# Fitting a minibinder to a gammaproteobacterial dTTP/UTP pyrophosphatase

A phenylalanine on a surface helix is the landmark of this site on the dTTP/UTP pyrophosphatase from Gammaproteobacteria. Around it lie an alanine, a serine, methionines and a pair of glutamates. The binder is a helical miniprotein of 63 residues.

Target sequence: MKKIYLGSNSPRRFQLLQQLGLSVEVLKGEIDETVGENETASDYVLRMAISKNQQIRYLFPNKRKYPLLTADTCIAFNNQILGKPHTEEEAFAMLSMLSGNTHHVLTAICVSTPIKQHYCLQSSEVIFKSLSTEEIHSYIASGEPFDKAGAYAIQGLAASFIRHLSGSYSGVMGLPLFETSELLKKFSTNIL

Starting binder: MSKKELAKAIVEYGVRHGLNEVEVYRIAYAIKNQFPSSKAYREFLKILKKAVKEAERRLRRDQ

Predicted starting complex, target first:
């Protein structure tokens, strides 16, 4: 069984990597996640994945035996990055904006050893059905929107909102497994 | 314009045009970047919530 380091606290990313048959060791680290002035969603999510990788390499200099994978996911709509809601009112506003509209889910991946680094960006298109006021209130009452970019999780109750997905289902969950597999090949970590 | 005045204006627009709560909050999201901070926007949303509820009560009385 091949082993990697994962620089993410996401249970979903941990589970997705285990789905590929990898042994995963989690390394924790924090970075400044402030969006830069005039920074696009694509540039932001790439910078986050790369910066997390660099910070974790710095924090764990003796963890050199295996590749380190980091990732970041954001939702882009109308040239805005949708973050996590802090209040019910914010969640309602986010879901109201996504209702009946198309948005993009961007996930960047960075994989490194001490001597090399590769990264990629995956974008998926998601179309929501029109949501009634009652549906949005009920969904918020479930607690599912909190701690999620764009106030929703594809693998939960909000699956019932999605009319169409073009891209990577696992990418919308937080780690696009095809792109991850292709990237890991560059580090002699072949899934099959 | 104060957050209270803006919330009232948005709700009055919504009532005039027959908008539901989702459509009102779409307007609120569209102006998010005009607020100086995320905290200011969240304060505005709390004020808007109160204005929407008051408008809903008035509409129910008029039925």
């Amino acid at each position: 069984m091949k082993k990697i380091y994962l620089g993410s606290n996401s249970p979903r990313r941990f589970q997705l990597l285990q789905q590929l048959g990898l042994s995963v060791e989690v390394l924790k680290g924090e970075i400044d996640e402030t969006v830069g002035e005039n920074e696009t969603a694509s540039d932001y999510v790439l910078r986050m994945a790369i910066s997390k990788n660099q910070q974790i390499r710095y924090l764990f200099p003796n963890k050199r035996k295996y590749p380190l994978l980091t990732a970041d996911t954001c939702i882009a709509f109308n040239n805005q990055i949708l973050g996590k809601p802090h209040t019910e009112e914010e969640a309602f506003a986010m879901l109201s904006m996504l209702s009946g509209n198309t948005h993009h889910v961007l996930t960047a991946i960075c994989v490194s050893t001490p001597i090399k680094q590769h990264y990629c960006l995956q974008s998926s298109e998601v179309i929501f059905k029109s949501l009634s006021t009652e549906e949005i209130h009920s969904y918020i009452a479930s607690g599912e929107p909190f701690d999620k970019a764009g106030a929703y999780a594809i693998q939960g109750l909000a699956a019932s909102f999605i009319r169409h997905l073009s891209g990577s289902y696992s990418g919308v969950m937080g780690l696009p497994l095809f792109e991850t597999s292709e990237l890991l090949k560059k580090f002699s970590t072949n899934i099959l | 314009m104060s957050k209270k005045e803006l919330a009232k204006a948005i709700v009055e627009y919504g009532v005039r045009h027959g908008l539901n709560e989702v459509e009102v909050y779409r307007i609120a999201y569209a102006i998010k970047n005009q607020f100086p901070s995320s905290k200011a926007y969240r304060e505005f949303l709390k004020i808007l919530k109160k204005a929407v509820k008051e408008a809903e009560r008035r509409l129910r009385r008029d039925q």

The structures and effects below are a model's predictions, plausible but untested by experiment.

At the start, the binder's second helix lays Glu21, Val22, Tyr25, Arg26 and Tyr29 across the target's Phe92 and its surroundings. The third helix brings Arg42, Leu45 and Lys49 to the target's Glu89 and Glu90. Each round makes replacements in the working design, the best so far, and is compared with it.

## Round 1: Positions 26, 46 and 49

Arginine 26 to tyrosine, lysine 46 to alanine and lysine 49 to arginine are together predicted to impair binding. In the working design, Arg26 hydrogen-bonds to the target's backbone at Ser96 and Ser99, Lys46 grazes the target's Glu89, and Lys49 forms a salt bridge with that glutamate. The model cannot place the variant reliably, so its new contacts are unknown and no single replacement can be blamed.

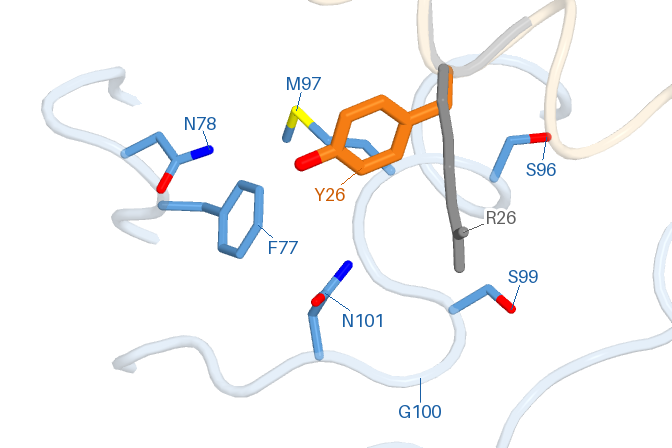
Arginine 26 to tyrosine, with the old side chain in gray, the new one in orange and target residues, including Ser96 and Ser99, in blue. Dashes in these pictures mark polar contacts in a single prediction; some don't hold up in repeat predictions, and the text doesn't count them.

## Round 2: Position 26

With arginine 26 to histidine alone, predicted binding is weaker. Again the binder's placement is uncertain. Histidine lacks arginine's reach toward the target's backbone, and its rigid ring may be awkward to fit against the target's Ser96.

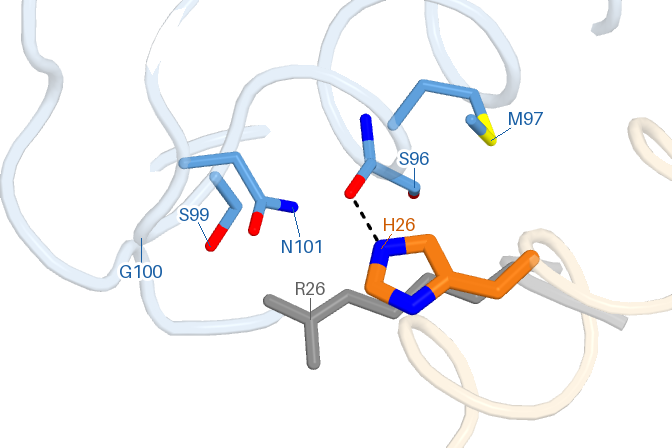
Arginine 26 to histidine beside the target's Ser96, Met97 and Ser99.

## Round 3: Position 49

Changing lysine 49 to tyrosine is predicted to impair binding. No dependable complex emerges, but the chemistry suggests a cost: neutral tyrosine cannot reproduce the lysine's salt bridge with the target's Glu89. The starting binder remains the working design.

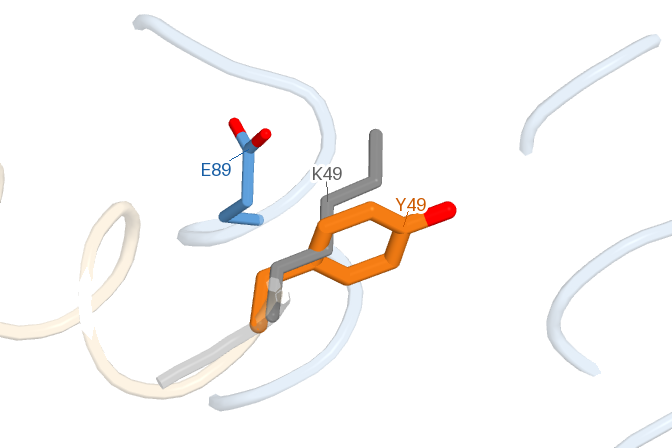
Lysine 49 to tyrosine beside the target's Glu89.

## Round 4: Position 29

The next replacement is tyrosine 29 to methionine, and predicted binding is stronger. The tyrosine hydrogen-bonds to the target's Gln80 and rests against Gln80, Leu82, Ala93 and Met97. Methionine keeps the contacts with Leu82, Ala93 and Met97, and has a hydrogen bond to Gln80 involving the backbone. A flexible, nonpolar chain probably settles into this greasy patch more easily than a rigid ring. Met29 joins the working design.

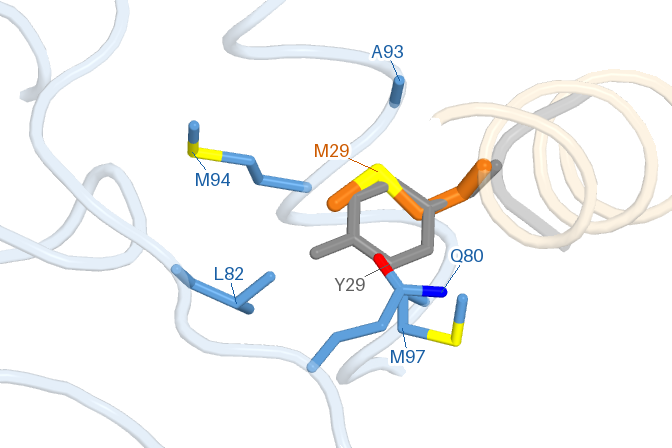
Tyrosine 29 to methionine among the target's Gln80, Leu82, Ala93, Met94 and Met97.

## Round 5: Position 26

Replacing arginine 26 with alanine is predicted to improve binding. The hydrogen bonds to the target's backbone disappear, but alanine still touches the target's Ser96, and the binder's Val22 gains contact with the target's Ile136. A small side chain may let the helix seat more snugly. Hydrogen bonds are not automatically a net gain, since a long, charged side chain must give up water and mobility to make them. Ala26 is kept.

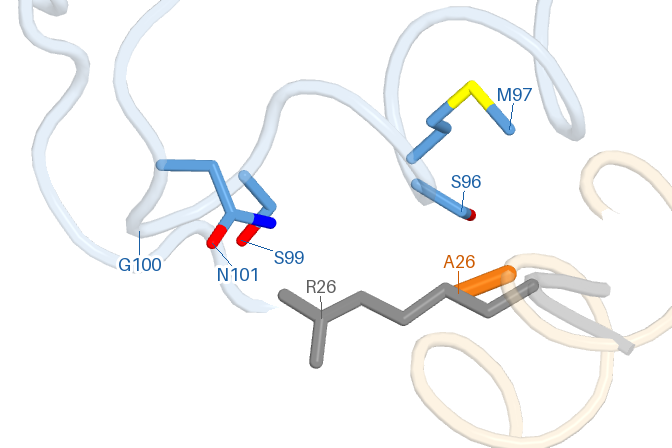
Arginine 26 to alanine near the target's Ser96, Met97 and Ser99.

## Round 6: Position 25

Changing tyrosine 25 to tryptophan makes predicted binding stronger. Both residues lie against the target's Phe92 and Ala93, but tryptophan also reaches Glu89. Its broader ring system likely covers more of the target helix, enough to outweigh the loss of contact between the binder's Val22 and the target's Thr133. Trp25 is carried forward.

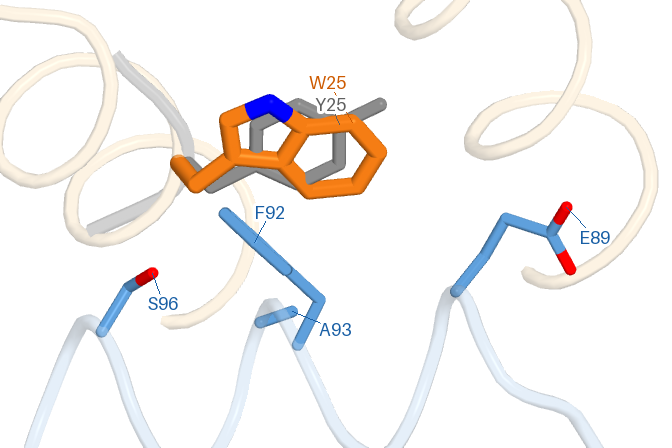
Tyrosine 25 to tryptophan with the target's Glu89, Phe92 and Ala93.

## Round 7: Position 49

For lysine 49 to arginine, predicted binding is weaker. Arginine sits against the target's Glu89 and forms a salt bridge just as lysine does, so the contacts do not explain the difference. Conserving charge does not guarantee an equivalent residue, and Lys49 stays.

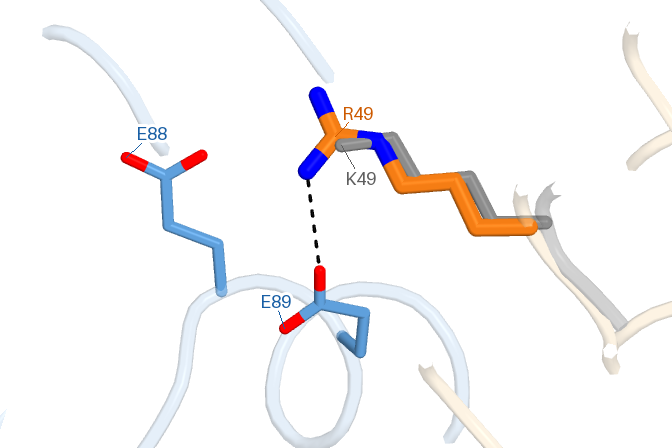
Lysine 49 to arginine near the target's Glu88 and Glu89.

## Round 8: Positions 23, 33 and 49

Combining glutamate 23 to glutamine, asparagine 33 to methionine and lysine 49 to arginine is predicted to impair binding. Position 23 has no lasting contact with the target in either form, and position 33 loses a faint touch on the target's Gln80. Arg49 keeps the bridge to the target's Glu89, while the binder's Leu45 picks up the target's Ala93. Since Arg49 is unfavorable alone, it may account for the result, and the other replacements cannot be judged separately.

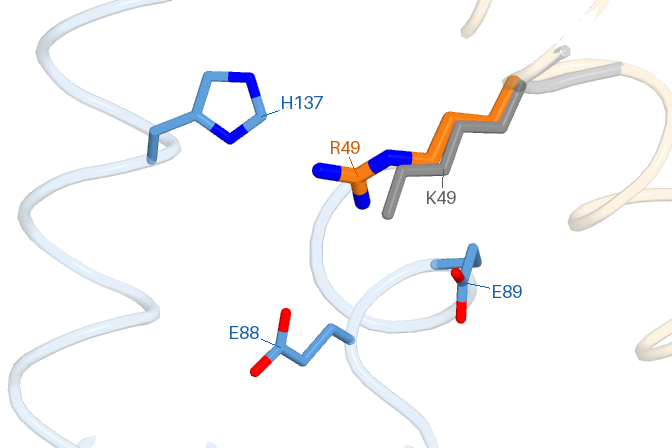
Lysine 49 to arginine, shown with the target's Glu88, Glu89 and His137.

## Round 9: Positions 26, 30 and 32

This round makes alanine 26 to valine, alanine 30 to asparagine and lysine 32 to tryptophan, and predicted binding is much weaker. The original residues only skim the target: Ala26 at Ser96 and Met97, Ala30 at Gln80 and Met97, and Lys32 at Gln80. The variant has no trustworthy docking position. All the new side chains are larger, so crowding is plausible, and valine and asparagine also favor helices less than alanine does. The individual effects cannot be untangled.

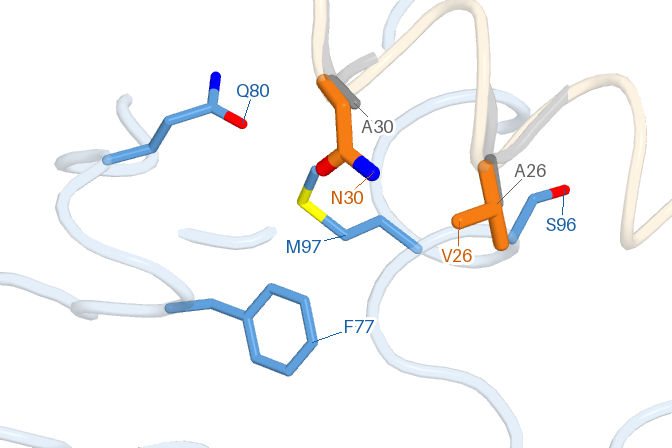
Alanine 26 to valine and alanine 30 to asparagine, overlaid on the earlier design's pose near the target's Phe77, Gln80, Ser96 and Met97.

## Round 10: Positions 30, 35 and 54

Together, alanine 30 to glutamine, phenylalanine 35 to methionine and glutamate 54 to alanine are predicted to improve binding. Gln30 brushes the target's Gln80 and loses alanine's slight contact with Met97. Position 35, in a binder loop, and position 54, in the third helix, have no steady contact with the target before or after. Meanwhile, the binder's Met29 loses the target's Leu82, and its Arg42 loses a salt bridge with the target's Glu90.

These contacts do not account for the gain, which might arise within the binder's own fold. All three replacements enter the working design, with none individually credited.

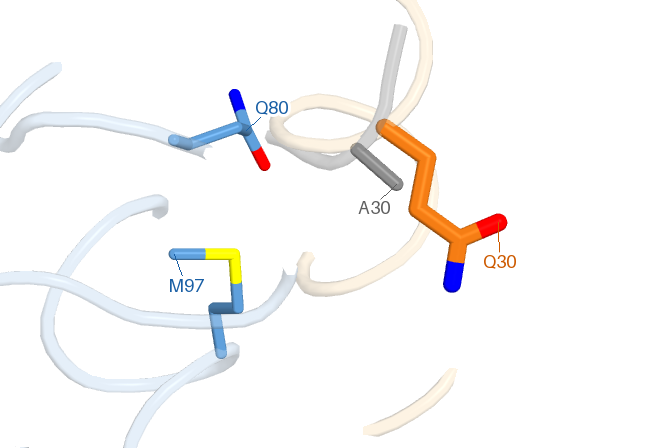
Alanine 30 to glutamine next to the target's Gln80 and Met97.

## Round 11: Positions 26, 32 and 42

Alanine 26 to tyrosine, lysine 32 to alanine and arginine 42 to lysine leave predicted binding far weaker. Beforehand, Ala26 nestles against the target's Ser96 and Met97, Arg42 lies along the target's Thr87 and Glu90, and Lys32 has no persistent contact. Afterward, the model finds no convincing arrangement. Tyr26 is a reasonable suspect given the histidine result in round 2, though this combination does not isolate it.

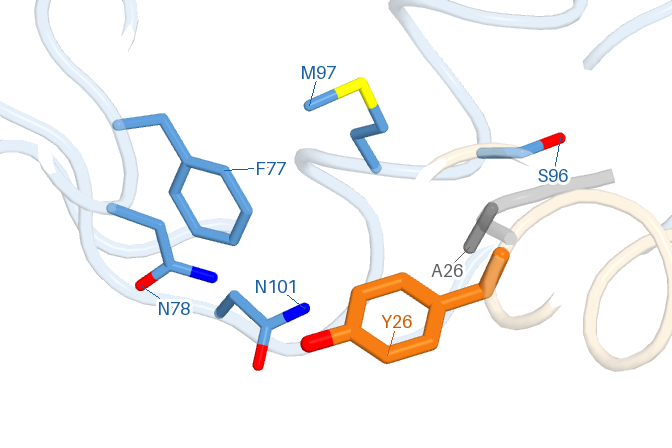
Alanine 26 to tyrosine near the target's Phe77, Ser96 and Met97.

## Round 12: Position 41

Replacing tyrosine 41 with leucine is predicted to impair binding severely. The tyrosine only grazes the target's Glu90 and Ala93, and leucine retains just the touch on Glu90. Elsewhere, the binder's Val22, Lys32 and Leu45 gain contacts with the target's Thr133, Gln80 and Ala93, respectively, while Met29 loses its backbone hydrogen bond to Gln80. These scattered shifts suggest that Tyr41 helps position the binding helices, a role its light contact with the target would not reveal. The tyrosine stays.

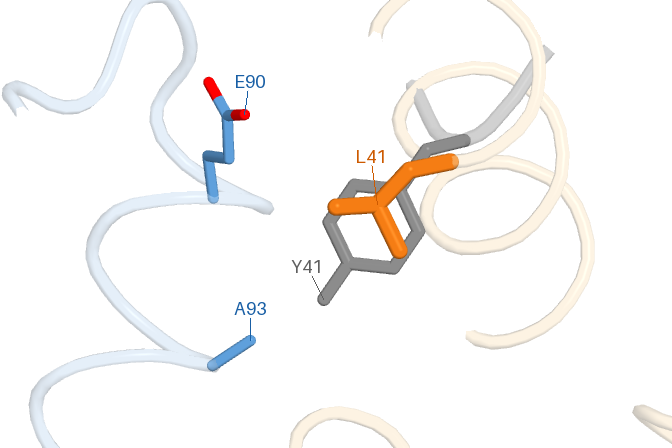
Tyrosine 41 to leucine opposite the target's Glu90 and Ala93.

## Round 13: Position 25

With tryptophan 25 to phenylalanine, predicted binding is much weaker. The smaller ring still meets the target's Phe92 and Ala93 but no longer reaches Glu89. New contacts from the binder's Glu21, Val22 and Leu45, to the target's Phe92, Thr133 and Ala93 respectively, do not compensate. Tryptophan now outperforms both single-ring residues tried here, suggesting that its breadth matters.

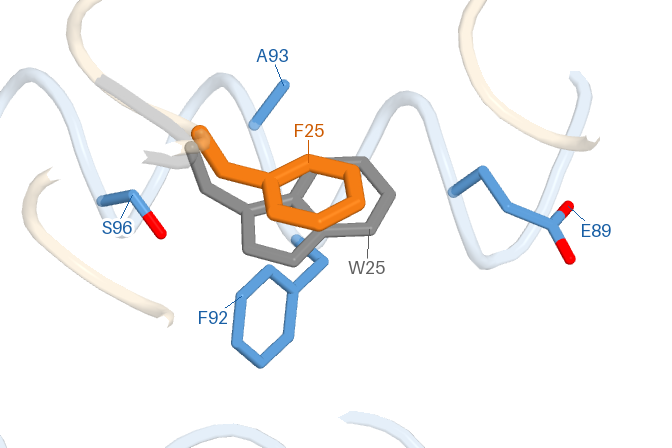
Tryptophan 25 to phenylalanine against the target's Glu89, Phe92 and Ala93.

## Round 14: Position 30

Changing glutamine 30 to arginine is predicted to impair binding greatly. Glutamine makes only glancing contact with the target's Gln80, and the arginine variant cannot be positioned with confidence. Its extra length or positive charge may be unwelcome so near the target's nonpolar Met97, though the contacts cannot confirm this.

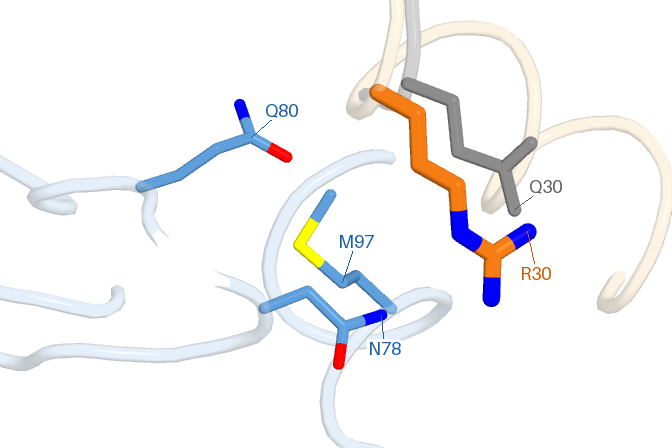
Glutamine 30 to arginine near the target's Asn78, Gln80 and Met97.

## Round 15: Positions 21, 29 and 63

After glutamate 21 to methionine, methionine 29 to glutamine and glutamine 63 to asparagine, predicted binding is far weaker. In the working design, Glu21 lightly touches the target's Phe92, Thr133 and His137, and the terminal Gln63 brushes the target's Ser132. Met29 is more engaged, fitting against the target's Ala93, Met94 and Met97. The variant's placement is unresolved. Putting a polar amide into that nonpolar patch is a likely cost, but the other replacements may contribute.

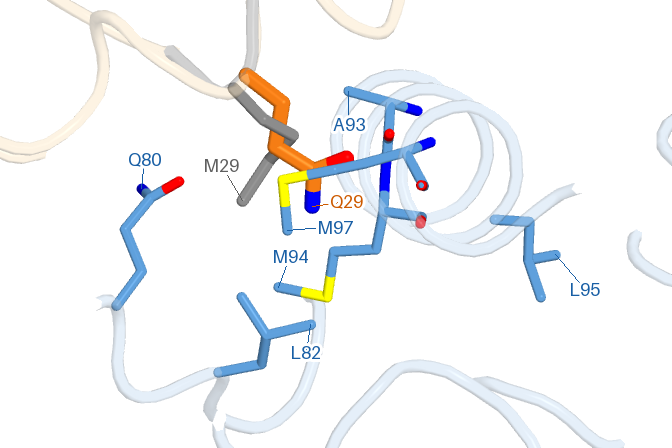
Methionine 29 to glutamine, superimposed on the earlier design's pose among the target's Gln80, Ala93, Met94 and Met97.

## The resulting design

The best design overall comes from round 10. It carries Trp25, Ala26, Met29, Gln30, Met35 and Ala54. Its predicted binding is far stronger than the starting binder's, and its interface is modelled with confidence.

Final binder: MSKKELAKAIVEYGVRHGLNEVEVWAIAMQIKNQMPSSKAYREFLKILKKAVKAAERRLRRDQ

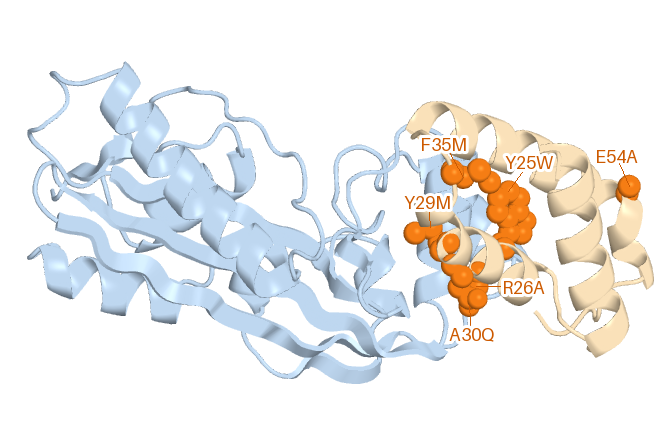
The final complex, with the target in pale blue, the binder in pale orange and side chains that differ from the start as orange spheres.

## What this target wants from a binder

The predictions favor a close, mostly nonpolar fit along the binder's second helix. Position 25 suits a broad tryptophan spanning the target's Glu89, Phe92 and Ala93. Position 26 suits a small alanine against the target's Ser96 and Met97. Position 29 suits a flexible methionine on the target's Ala93, Met94 and Met97. Val22 extends this surface to the target's Ile136, though no alternative is tested there.

On the third helix, the predictions favor lysine at 49, paired with the target's Glu89, and tyrosine at 41, probably as structural support. The binder's Arg42, Leu45 and Lys46 complete the contact with the target's Thr87, Glu89 and Glu90, but none is tested alone.

The modelled results argue against rings at binder position 26, smaller aromatics at 25, arginine at 30, leucine at 41, and arginine or tyrosine at 49. With less certainty, they also discourage a polar side chain at 29.